Student: What is the target, and which antibody do we start from?

Tutor: The target is an antibiotic biosynthesis monooxygenase from the Bacteroidota/Chlorobiota group.
Target sequence: MKQIFIDQFIVPAIAQQEFKERMKVNRDFIKKLDGFVEDKAYERHDERGNLICITTAIWENEYVLQKAKEAVQQLYQQQGFDMKAMLQRLHISMERNTYQAITD
Starting heavy-chain and light-chain variable domains: VH: EVKLLESGGGLVQPGGSLKLSCAASGFPFSKSWMNWVRQAPGKGLEWIGEIYKDGSIINYTPSLKDKFIISRDNAKNTLYLQMIKVRSEDTALYYCVRIIFKTAEFESWGQGTLVTVSA VL: QAVVTQESALTTSPGETVTLTCRSSTGAGAGRLLANWVQEKPDHLFTGLIGGTSNRVPGVPARFSGSLIGDKAALTITGAQTEDEAIYFCALYSNSQWVFGGGTKLTVL

A model of the two together, with the target as the first chain:
Amino acid sequence: MKQIFIDQFIVPAIAQQEFKERMKVNRDFIKKLDGFVEDKAYERHDERGNLICITTAIWENEYVLQKAKEAVQQLYQQQGFDMKAMLQRLHISMERNTYQAITD
Amino acid sequence: EVKLLESGGGLVQPGGSLKLSCAASGFPFSKSWMNWVRQAPGKGLEWIGEIYKDGSIINYTPSLKDKFIISRDNAKNTLYLQMIKVRSEDTALYYCVRIIFKTAEFESWGQGTLVTVSA
Amino acid sequence: QAVVTQESALTTSPGETVTLTCRSSTGAGAGRLLANWVQEKPDHLFTGLIGGTSNRVPGVPARFSGSLIGDKAALTITGAQTEDEAIYFCALYSNSQWVFGGGTKLTVL
């Protein structure tokens, strides 16, 4: 069953450029992974000037989604990158969930 | 035609070591996730672990992590299982298994190689 | 660690429909079960039947189908044949692991 991986980020104004640079790196990487179906990214700004960003990525099944998560973690290790540390330093909040499509 | 041929089984004493091989042909081995599975006599199947297509990621059943080392040589189309400090409960048929990532199928199974651990 | 539970034995007759089930002790929801079904015939001949819960391996007869029923993965054999007498294992995927059930011995009389 296809897996829909959805992140929501709330990004302070000062953090937006660094956030978008990391998002591009991640999105370019996952598009090359086996079992990738598609991704989309959406944005708005709230009344305080925060960027509210939603990313969606669709994977063929839970197996390839798990393999993609492992591959991204290996990429982070190779780059010396720590996602949790970046989110904390930049005061970015993230909510991450996985969904299945509602069938009619 | 997909073929998986396990070899390297045999009699080994407790505390010994043994390295099993699986020769693969008929599919793009270097693009495939590979698995080891075993079946002890009169018992069911036990998944040992998996290895990513380039060997960079290896996952094991947690209780088996310190007993086995999975590796691969993509130039030789060969999957390996190194067995460490074997015990009598490691007596089993050992199978290599190809998984199809798009469908998550255990599509192709080898015939197995028998490891017998006895004093 | 998760335990995967299958019926130990089932009996059916040629031409009947039989359903084998597979459940995780961790109670994964129906939409999250990723299952494989494997057939064992004498002696130790393993054939993949179903992967990705419902994807039939190429060459597997159409009478074999996989599905989710409630909190269980299911293998249904529609119109069982005498050559379907075998042991059927399921494996469920979770936390970068496959866990096999104990197998169901299907007898076709």
Every structure and every change in binding discussed here is a model's prediction; none of it has been observed in an experiment. Residues are numbered sequentially along each chain.

Student: The first variant carries heavy-chain E50G and heavy-chain I57L. Is it an upgrade over the starting design for binding?

Tutor: No, it's a large predicted downgrade, so the starting design remains the incumbent. Heavy-chain Glu50, in CDR-H2, hydrogen-bonds to target Tyr63 and forms a salt bridge with target Lys67, though it also sits near the like-charged Glu70. Heavy-chain Ile57, in the same loop, packs against Glu70. The model finds no reliable placement for the variant, so there are no new contacts to read. Glycine has no side chain to replace the Glu50 interactions, which probably hurts, but the two mutations aren't separated.

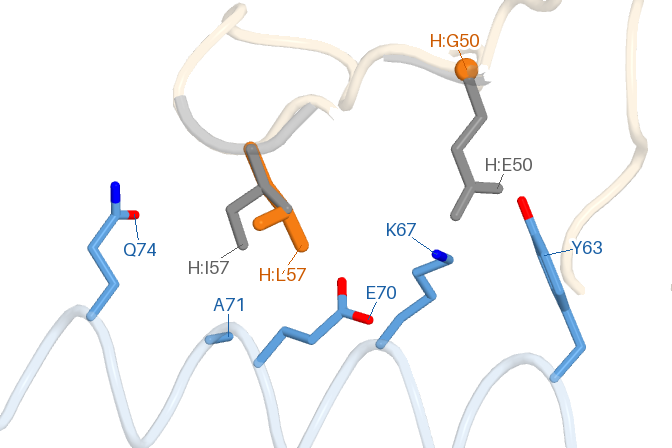
Heavy-chain I57L and E50G laid onto the earlier design's pose, with old side chains in gray, new ones in orange and target residues Tyr63, Lys67, Glu70, Ala71 and Gln74 in blue. Dashes in these pictures mark polar contacts in a single prediction; some don't hold up in repeat predictions, and the text doesn't count them.

Student: Light-chain S96N, on its own: good idea or bad idea for binding?

Tutor: Good idea; predicted affinity rises, and Asn96 is carried forward. Light-chain Ser96, in CDR-L3, hydrogen-bonds to target Gln66 and Glu70. Asn96 packs against Gln66 instead, keeps the hydrogen bond to Glu70 and adds one to Lys67. Light-chain Tyr93 also gains packing on Glu62. The likely reason is that asparagine is larger than serine yet still polar, which suits a surface of charged and polar side chains.

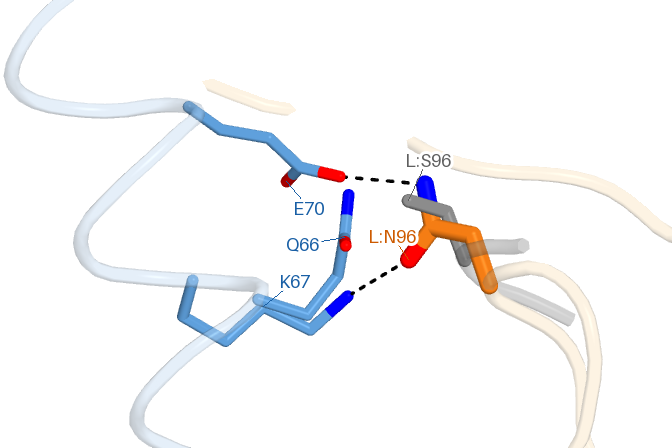
Light-chain S96N, with target residues Gln66, Lys67 and Glu70.

Student: Next, heavy-chain F101I with light-chain G31D. Better, worse or tie?

Tutor: Tie, as predicted, so the incumbent keeps Phe101 and Gly31. Heavy-chain Phe101, in CDR-H3, packs against target Asp34, Tyr63, Val64 and Lys67; Ile101 keeps all but Lys67. Light-chain position 31, in CDR-L1, is at the margin, with glycine only grazing Met1, Gln3 and Gln100, and aspartate only Gln100. Heavy-chain Trp33 gains a hydrogen bond to Asp34, while light-chain Tyr93 loses its packing on Glu62. Isoleucine is still nonpolar, which may be why so little changes.

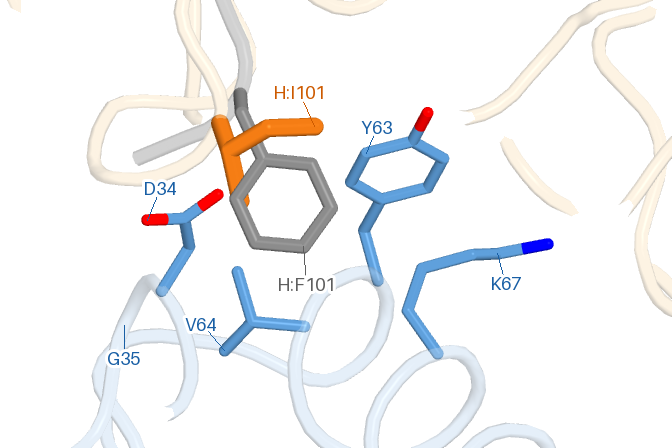
Heavy-chain F101I, with target residues Asp34, Gly35, Tyr63, Val64 and Lys67.

Student: Is the variant with heavy-chain I57F and light-chain Y93W worth pursuing for binding?

Tutor: No, it is predicted to bind worse, and neither mutation is kept. Locally, little looks wrong: heavy-chain Phe57 packs on target Lys67 as well as Glu70, and light-chain Trp93 packs on Tyr63, Gln66 and Lys67, though it gives up Tyr93's hydrogen bond to Lys67 and its packing on Glu62. The neighbors shift, however. Heavy-chain Trp33 gains contacts with Asp34, Tyr63 and Val64, but heavy-chain Asn59 loses its hydrogen bond to Glu70 and Phe101 lets go of Tyr63 and Lys67. Perhaps the added bulk crowds the interface; which mutation matters more is unknown.

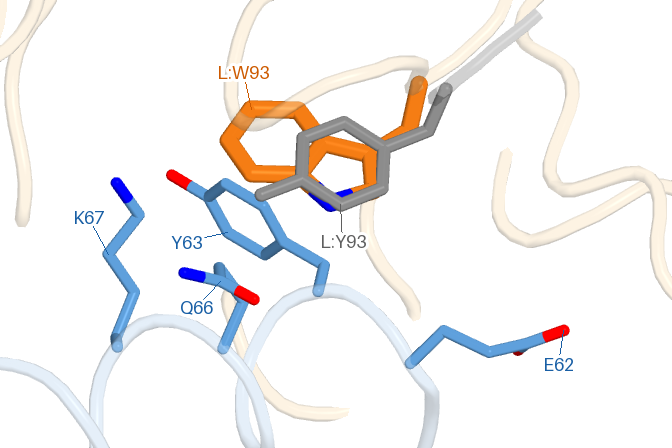
Light-chain Y93W, with target residues Glu62, Tyr63, Gln66 and Lys67.

Student: Heavy-chain I57E plus heavy-chain F101W: an upgrade over the incumbent?

Tutor: No, a large predicted downgrade, and the incumbent stands. The modelled antibody sits on the target in a different pose. Heavy-chain Glu57 only grazes target Lys31, and Trp101 packs on Lys32 rather than on the Asp34, Tyr63, Val64 and Lys67 surface that Phe101 covers. In the original pose, Glu57 would bring a negative charge toward Glu70, a plausible source of trouble, but the pairing leaves Trp101's share open.

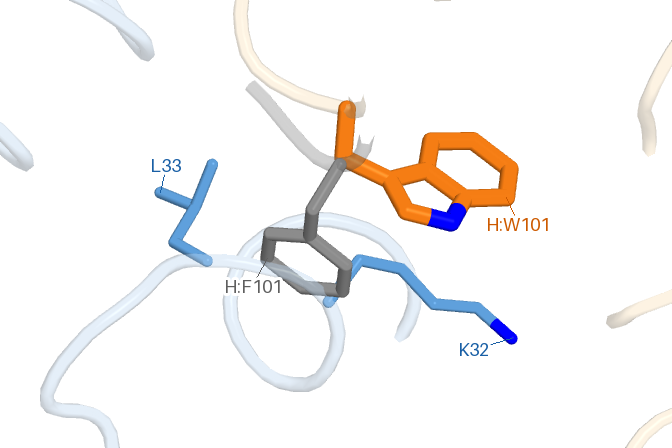
Heavy-chain F101W, the old binder laid onto the new pose, with target residues Lys32 and Leu33.

Student: Now light-chain G31L and light-chain W98F. Good or bad for binding?

Tutor: Bad; predicted binding drops sharply, and both mutations are dropped. Light-chain Gly31 makes only marginal contact with the target, whereas light-chain Trp98, in CDR-L3, packs on Tyr63. The model can't place this variant with confidence, so its contacts explain nothing directly. Phenylalanine is aromatic but smaller than tryptophan, so it may cover Tyr63 less well; equally, the bulkier Leu31 may be to blame.

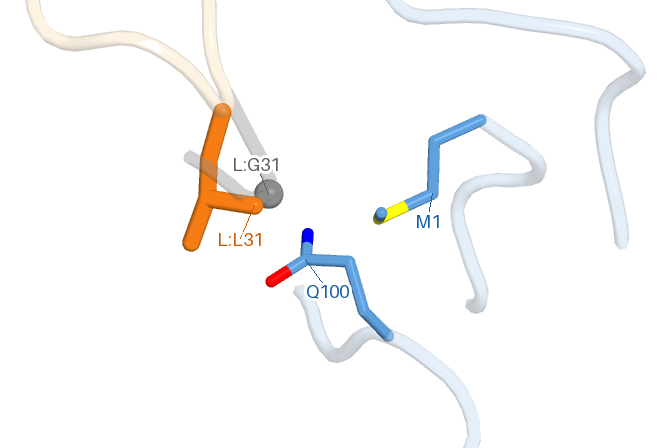
Light-chain G31L, with target residues Met1 and Gln100.

Student: Light-chain L34T is a single mutation. Tag it better, worse or tie.

Tutor: Worse, by prediction, and since it stands alone, the drop belongs to this mutation. Light-chain Leu34, in CDR-L1, packs on target Tyr63; Thr34 packs on Asn61 instead. Heavy-chain Tyr52 gains packing on Lys67 and a hydrogen bond to Glu70, but heavy-chain Ser56 loses its backbone hydrogen bond to Gln74. Threonine is smaller and more polar than leucine, so it is probably a poorer partner for Tyr63's ring. The incumbent keeps Leu34.

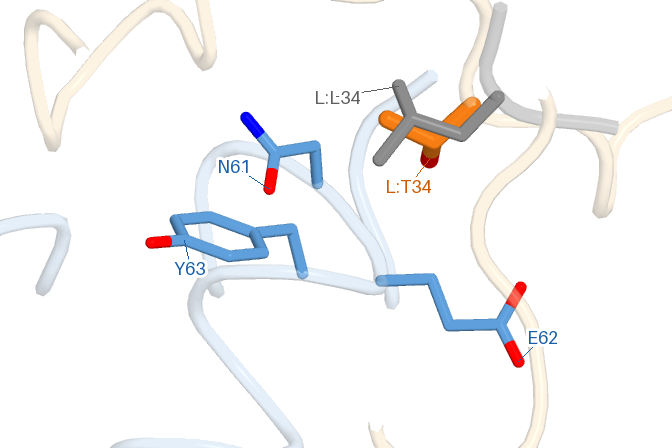
Light-chain L34T, with target residues Asn61, Glu62 and Tyr63.

Student: Is a variant with heavy-chain A104M and light-chain L34R worth pursuing?

Tutor: No, it is predicted to bind far worse, so the incumbent is unchanged. Heavy-chain Met104, in CDR-H3, packs on target Asn61 as well as Tyr63, the one residue Ala104 touches. Light-chain Arg34 loses Leu34's packing on Tyr63 and only skims Glu62, despite the opposite charge. Heavy-chain Tyr52, Ser56 and Ile57 pick up packing on Ala71 or Gln74, but Glu50's hydrogen bond to Tyr63, Lys53's salt bridge with Asp34 and Ser56's backbone hydrogen bond to Gln74 all vanish. A charged side chain probably suits the spot beside Tyr63 badly, though Met104 may contribute.

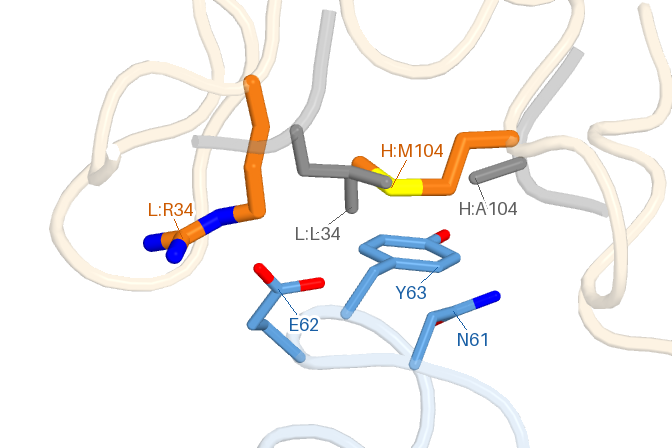
Light-chain L34R and heavy-chain A104M, with target residues Asn61, Glu62 and Tyr63.

Student: What about heavy-chain W33R with heavy-chain I99V: upgrade, downgrade or neither?

Tutor: A downgrade, and a large one in the predictions; neither mutation is kept. Heavy-chain Trp33, in CDR-H1, packs on target Lys67, and heavy-chain Ile99, in CDR-H3, packs on Tyr63. No dependable pose emerges for the variant. Arginine would set a positive charge near Lys67, a likely problem, while valine is a milder change that merely trims a nonpolar side chain. The pair still can't be untangled.

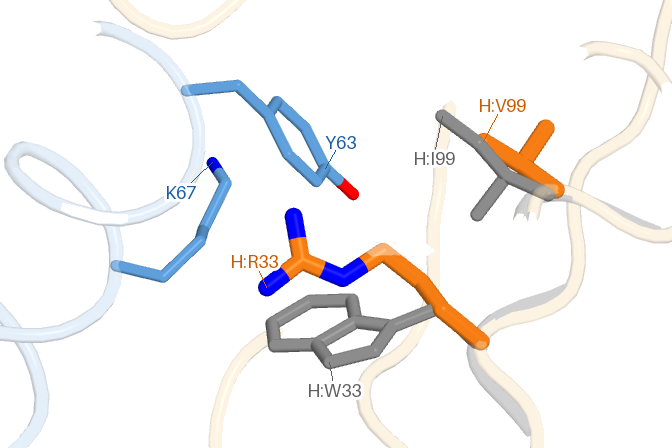
Heavy-chain W33R and I99V laid onto the earlier design's pose, with target residues Tyr63 and Lys67.

Student: Heavy-chain S56D and light-chain Y93R: good idea or bad idea?

Tutor: Bad idea; binding is predicted to fall a long way, and the incumbent holds. Heavy-chain Ser56 hydrogen-bonds to target Gln74 through both its backbone and its side chain. Light-chain Tyr93 packs on Glu62, Tyr63 and Gln66 and hydrogen-bonds to Lys67. The variant's placement is too uncertain to show what replaces these. Arg93 would probably repel Lys67, but Asp56 could also be at fault.

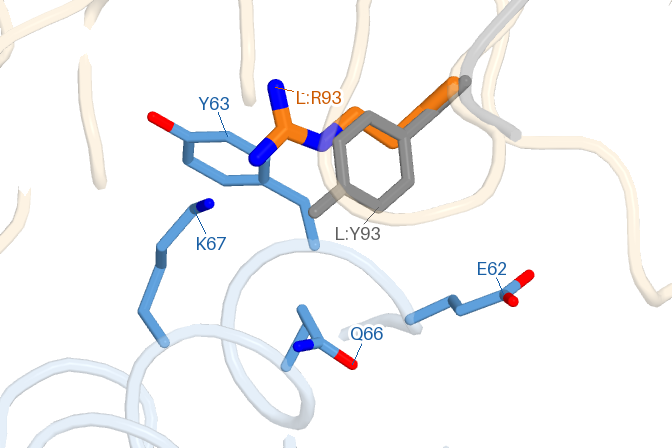
Light-chain Y93R laid onto the earlier design's pose, with target residues Glu62, Tyr63, Gln66 and Lys67.

Student: Heavy-chain I99L together with light-chain Y93F. Better, worse or tie?

Tutor: Better, according to the model, and both mutations join Asn96 in the incumbent. Heavy-chain Leu99 packs on target Tyr63, as Ile99 does. Light-chain Phe93 keeps Tyr93's packing on Glu62, Tyr63 and Gln66 but gives up the hydrogen bond to Lys67. Heavy-chain Glu50 gains packing on Tyr63 and light-chain Gly31 a backbone hydrogen bond to Gln3, while heavy-chain Ser56 loses its backbone hydrogen bond to Gln74. Both new side chains are nonpolar, which fits packing around Tyr63, but the contacts don't show which one helps.

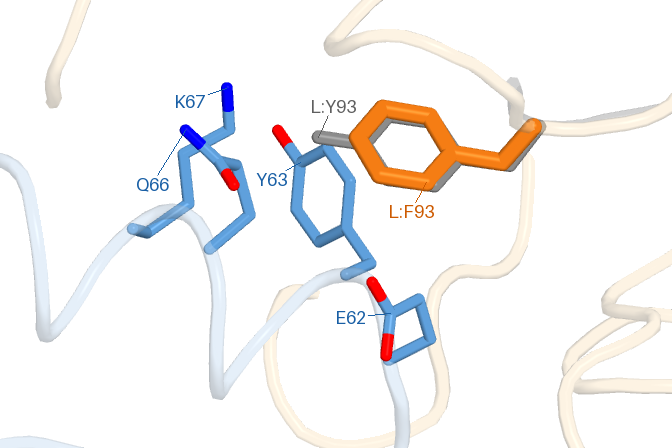
Light-chain Y93F, with target residues Glu62, Tyr63, Gln66 and Lys67.

Student: Is heavy-chain A104E with light-chain G31F worth pursuing?

Tutor: No, predicted binding is far worse, and the incumbent stays put. Heavy-chain Ala104 packs on target Tyr63, and light-chain Gly31 now offers its backbone hydrogen bond to Gln3. The model has no trustworthy pose for the variant. Glutamate puts a charge where a small nonpolar side chain meets an aromatic ring, a probable handicap, but Phe31 is also a big change from glycine.

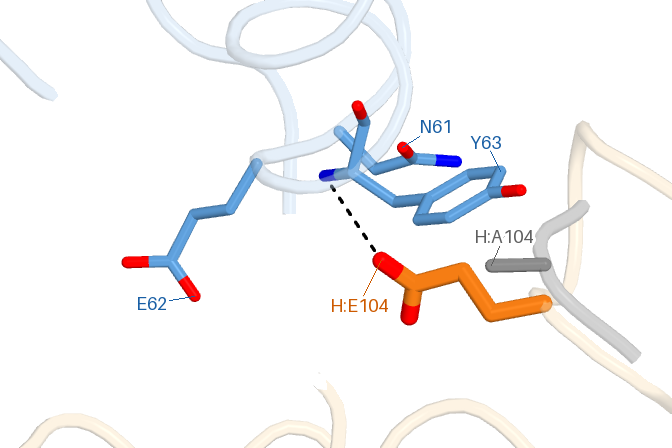
Heavy-chain A104E, with target residues Asn61, Glu62 and Tyr63.

Student: Light-chain F93D and light-chain W98F: does this pair improve on the incumbent?

Tutor: No, it's a steep predicted downgrade, and both are discarded. Light-chain Phe93 packs on target Glu62, Tyr63 and Gln66, and its neighbor in CDR-L3, Trp98, packs on Tyr63. Again the pose is unreliable. Asp93 would swap a nonpolar ring for a negative charge close to Glu62, which likely costs binding. The contribution of Phe98 remains unresolved.

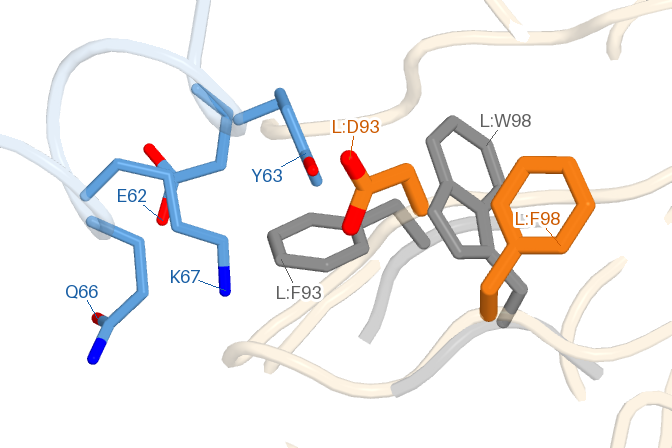
Light-chain F93D and W98F laid onto the earlier design's pose, with target residues Glu62, Tyr63, Gln66 and Lys67.

Student: Heavy-chain F101I returns, this time with light-chain L34V. Good or bad?

Tutor: Neither, really; predicted binding holds about steady, and the incumbent is retained. Heavy-chain Ile101 now packs only on target Asp34, losing Tyr63, Val64 and Lys67. Light-chain Val34 packs on Glu62 rather than on Asn61 and Tyr63. Heavy-chain Ser56 regains its backbone hydrogen bond to Gln74, while heavy-chain Glu50 loses packing on Tyr63 and light-chain Phe93 on Glu62. Those losses would suggest a drop, so the contacts don't fully explain the tie. Both replacements do remain nonpolar.

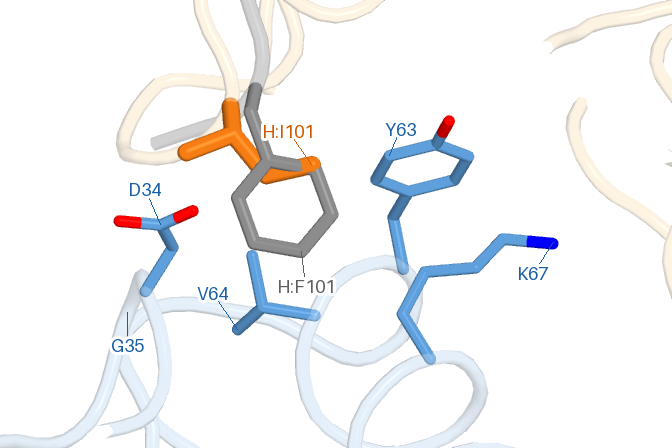
Heavy-chain F101I, with target residues Asp34, Gly35, Tyr63, Val64 and Lys67.

Student: Tag the variant with heavy-chain S56N and heavy-chain F101R.

Tutor: Worse, and by a wide predicted margin, so neither is adopted. Heavy-chain Asn56 actually improves on Ser56's faint touch, packing on and hydrogen-bonding to target Gln74. Heavy-chain Arg101 forms a salt bridge with Asp34 but loses Phe101's packing on Tyr63, Val64 and Lys67. Ile101 loses the same packing without a predicted penalty, so arginine's positive charge near Lys67 is the likelier culprit, though Asn56 isn't cleared.

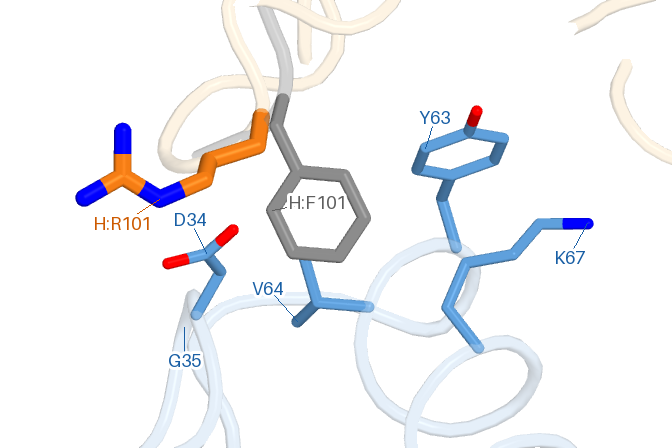
Heavy-chain F101R, with target residues Asp34, Gly35, Tyr63, Val64 and Lys67.

Student: Heavy-chain Y52R and heavy-chain F101M: worth pursuing for binding?

Tutor: Yes, it is predicted to bind better, and both mutations enter the incumbent. Heavy-chain Arg52 gives up Tyr52's packing on target Lys67 and Glu70 and its hydrogen bond to Glu70, and just brushes Leu33, Ala71 and Gln74. Met101 keeps all of Phe101's packing and adds a backbone hydrogen bond to Asn61. Heavy-chain Trp33 gains a hydrogen bond to Asp34, Glu50 gains packing on Lys67, and Ser56 regains its backbone hydrogen bond to Gln74. Against that, heavy-chain Ala104 and light-chain Gly31 and Leu34 each lose a contact. Methionine is nonpolar, which suits this surface, but Arg52's part is unclear.

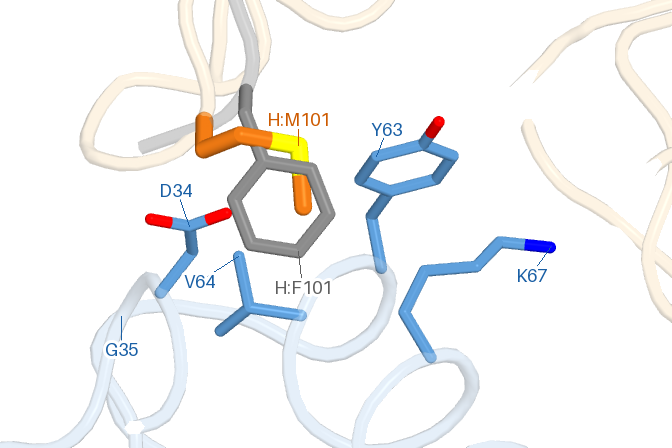
Heavy-chain F101M, with target residues Asp34, Gly35, Tyr63, Val64 and Lys67.

Student: Which design is the overall best?

Tutor: This last incumbent, predicted to bind far better than the start. It carries heavy-chain Y52R, I99L and F101M and light-chain Y93F and S96N.
Final heavy-chain and light-chain variable domains: VH: EVKLLESGGGLVQPGGSLKLSCAASGFPFSKSWMNWVRQAPGKGLEWIGEIRKDGSIINYTPSLKDKFIISRDNAKNTLYLQMIKVRSEDTALYYCVRLIMKTAEFESWGQGTLVTVSA VL: QAVVTQESALTTSPGETVTLTCRSSTGAGAGRLLANWVQEKPDHLFTGLIGGTSNRVPGVPARFSGSLIGDKAALTITGAQTEDEAIYFCALFSNNQWVFGGGTKLTVL

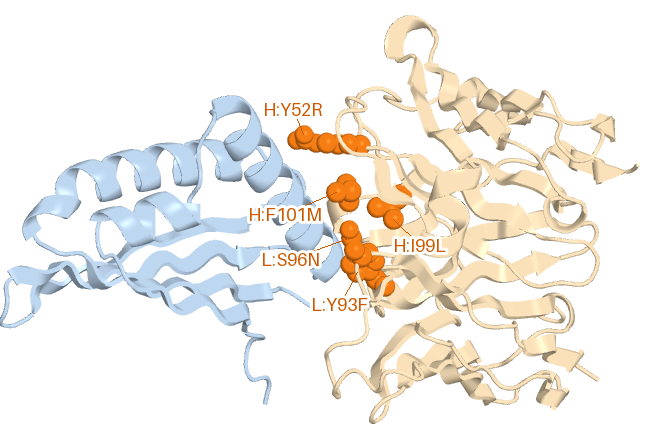
The whole final complex, with the target in pale blue, the binder in pale orange and the side chains that differ from the start as orange spheres.

Student: So what does this target want from a binder?

Tutor: The predictions favor a nonpolar cluster around target Tyr63: heavy-chain Leu99 and Met101 with light-chain Leu34, Phe93 and Trp98. At light-chain 34, threonine alone weakens predicted binding, while valine appears in a tie. Heavy-chain 101 tolerates isoleucine in two ties, but arginine and tryptophan appear only in large losses. Around this cluster, polar and charged partners fit: heavy-chain Glu50 for Lys67, Lys53 for Asp34, Asn59 for Glu70 and Ser56 for Gln74, though Lys53 and Asn59 are never varied. Light-chain Asn96, which reaches Lys67 and Glu70, has the clearest support because it is tested alone. What to avoid, it seems, is charge at light-chain 34 and 93 or heavy-chain 33, 57, 101 and 104, and extra bulk at heavy-chain 57 and 104. Those warnings all come from paired mutations, so they are leads rather than rules.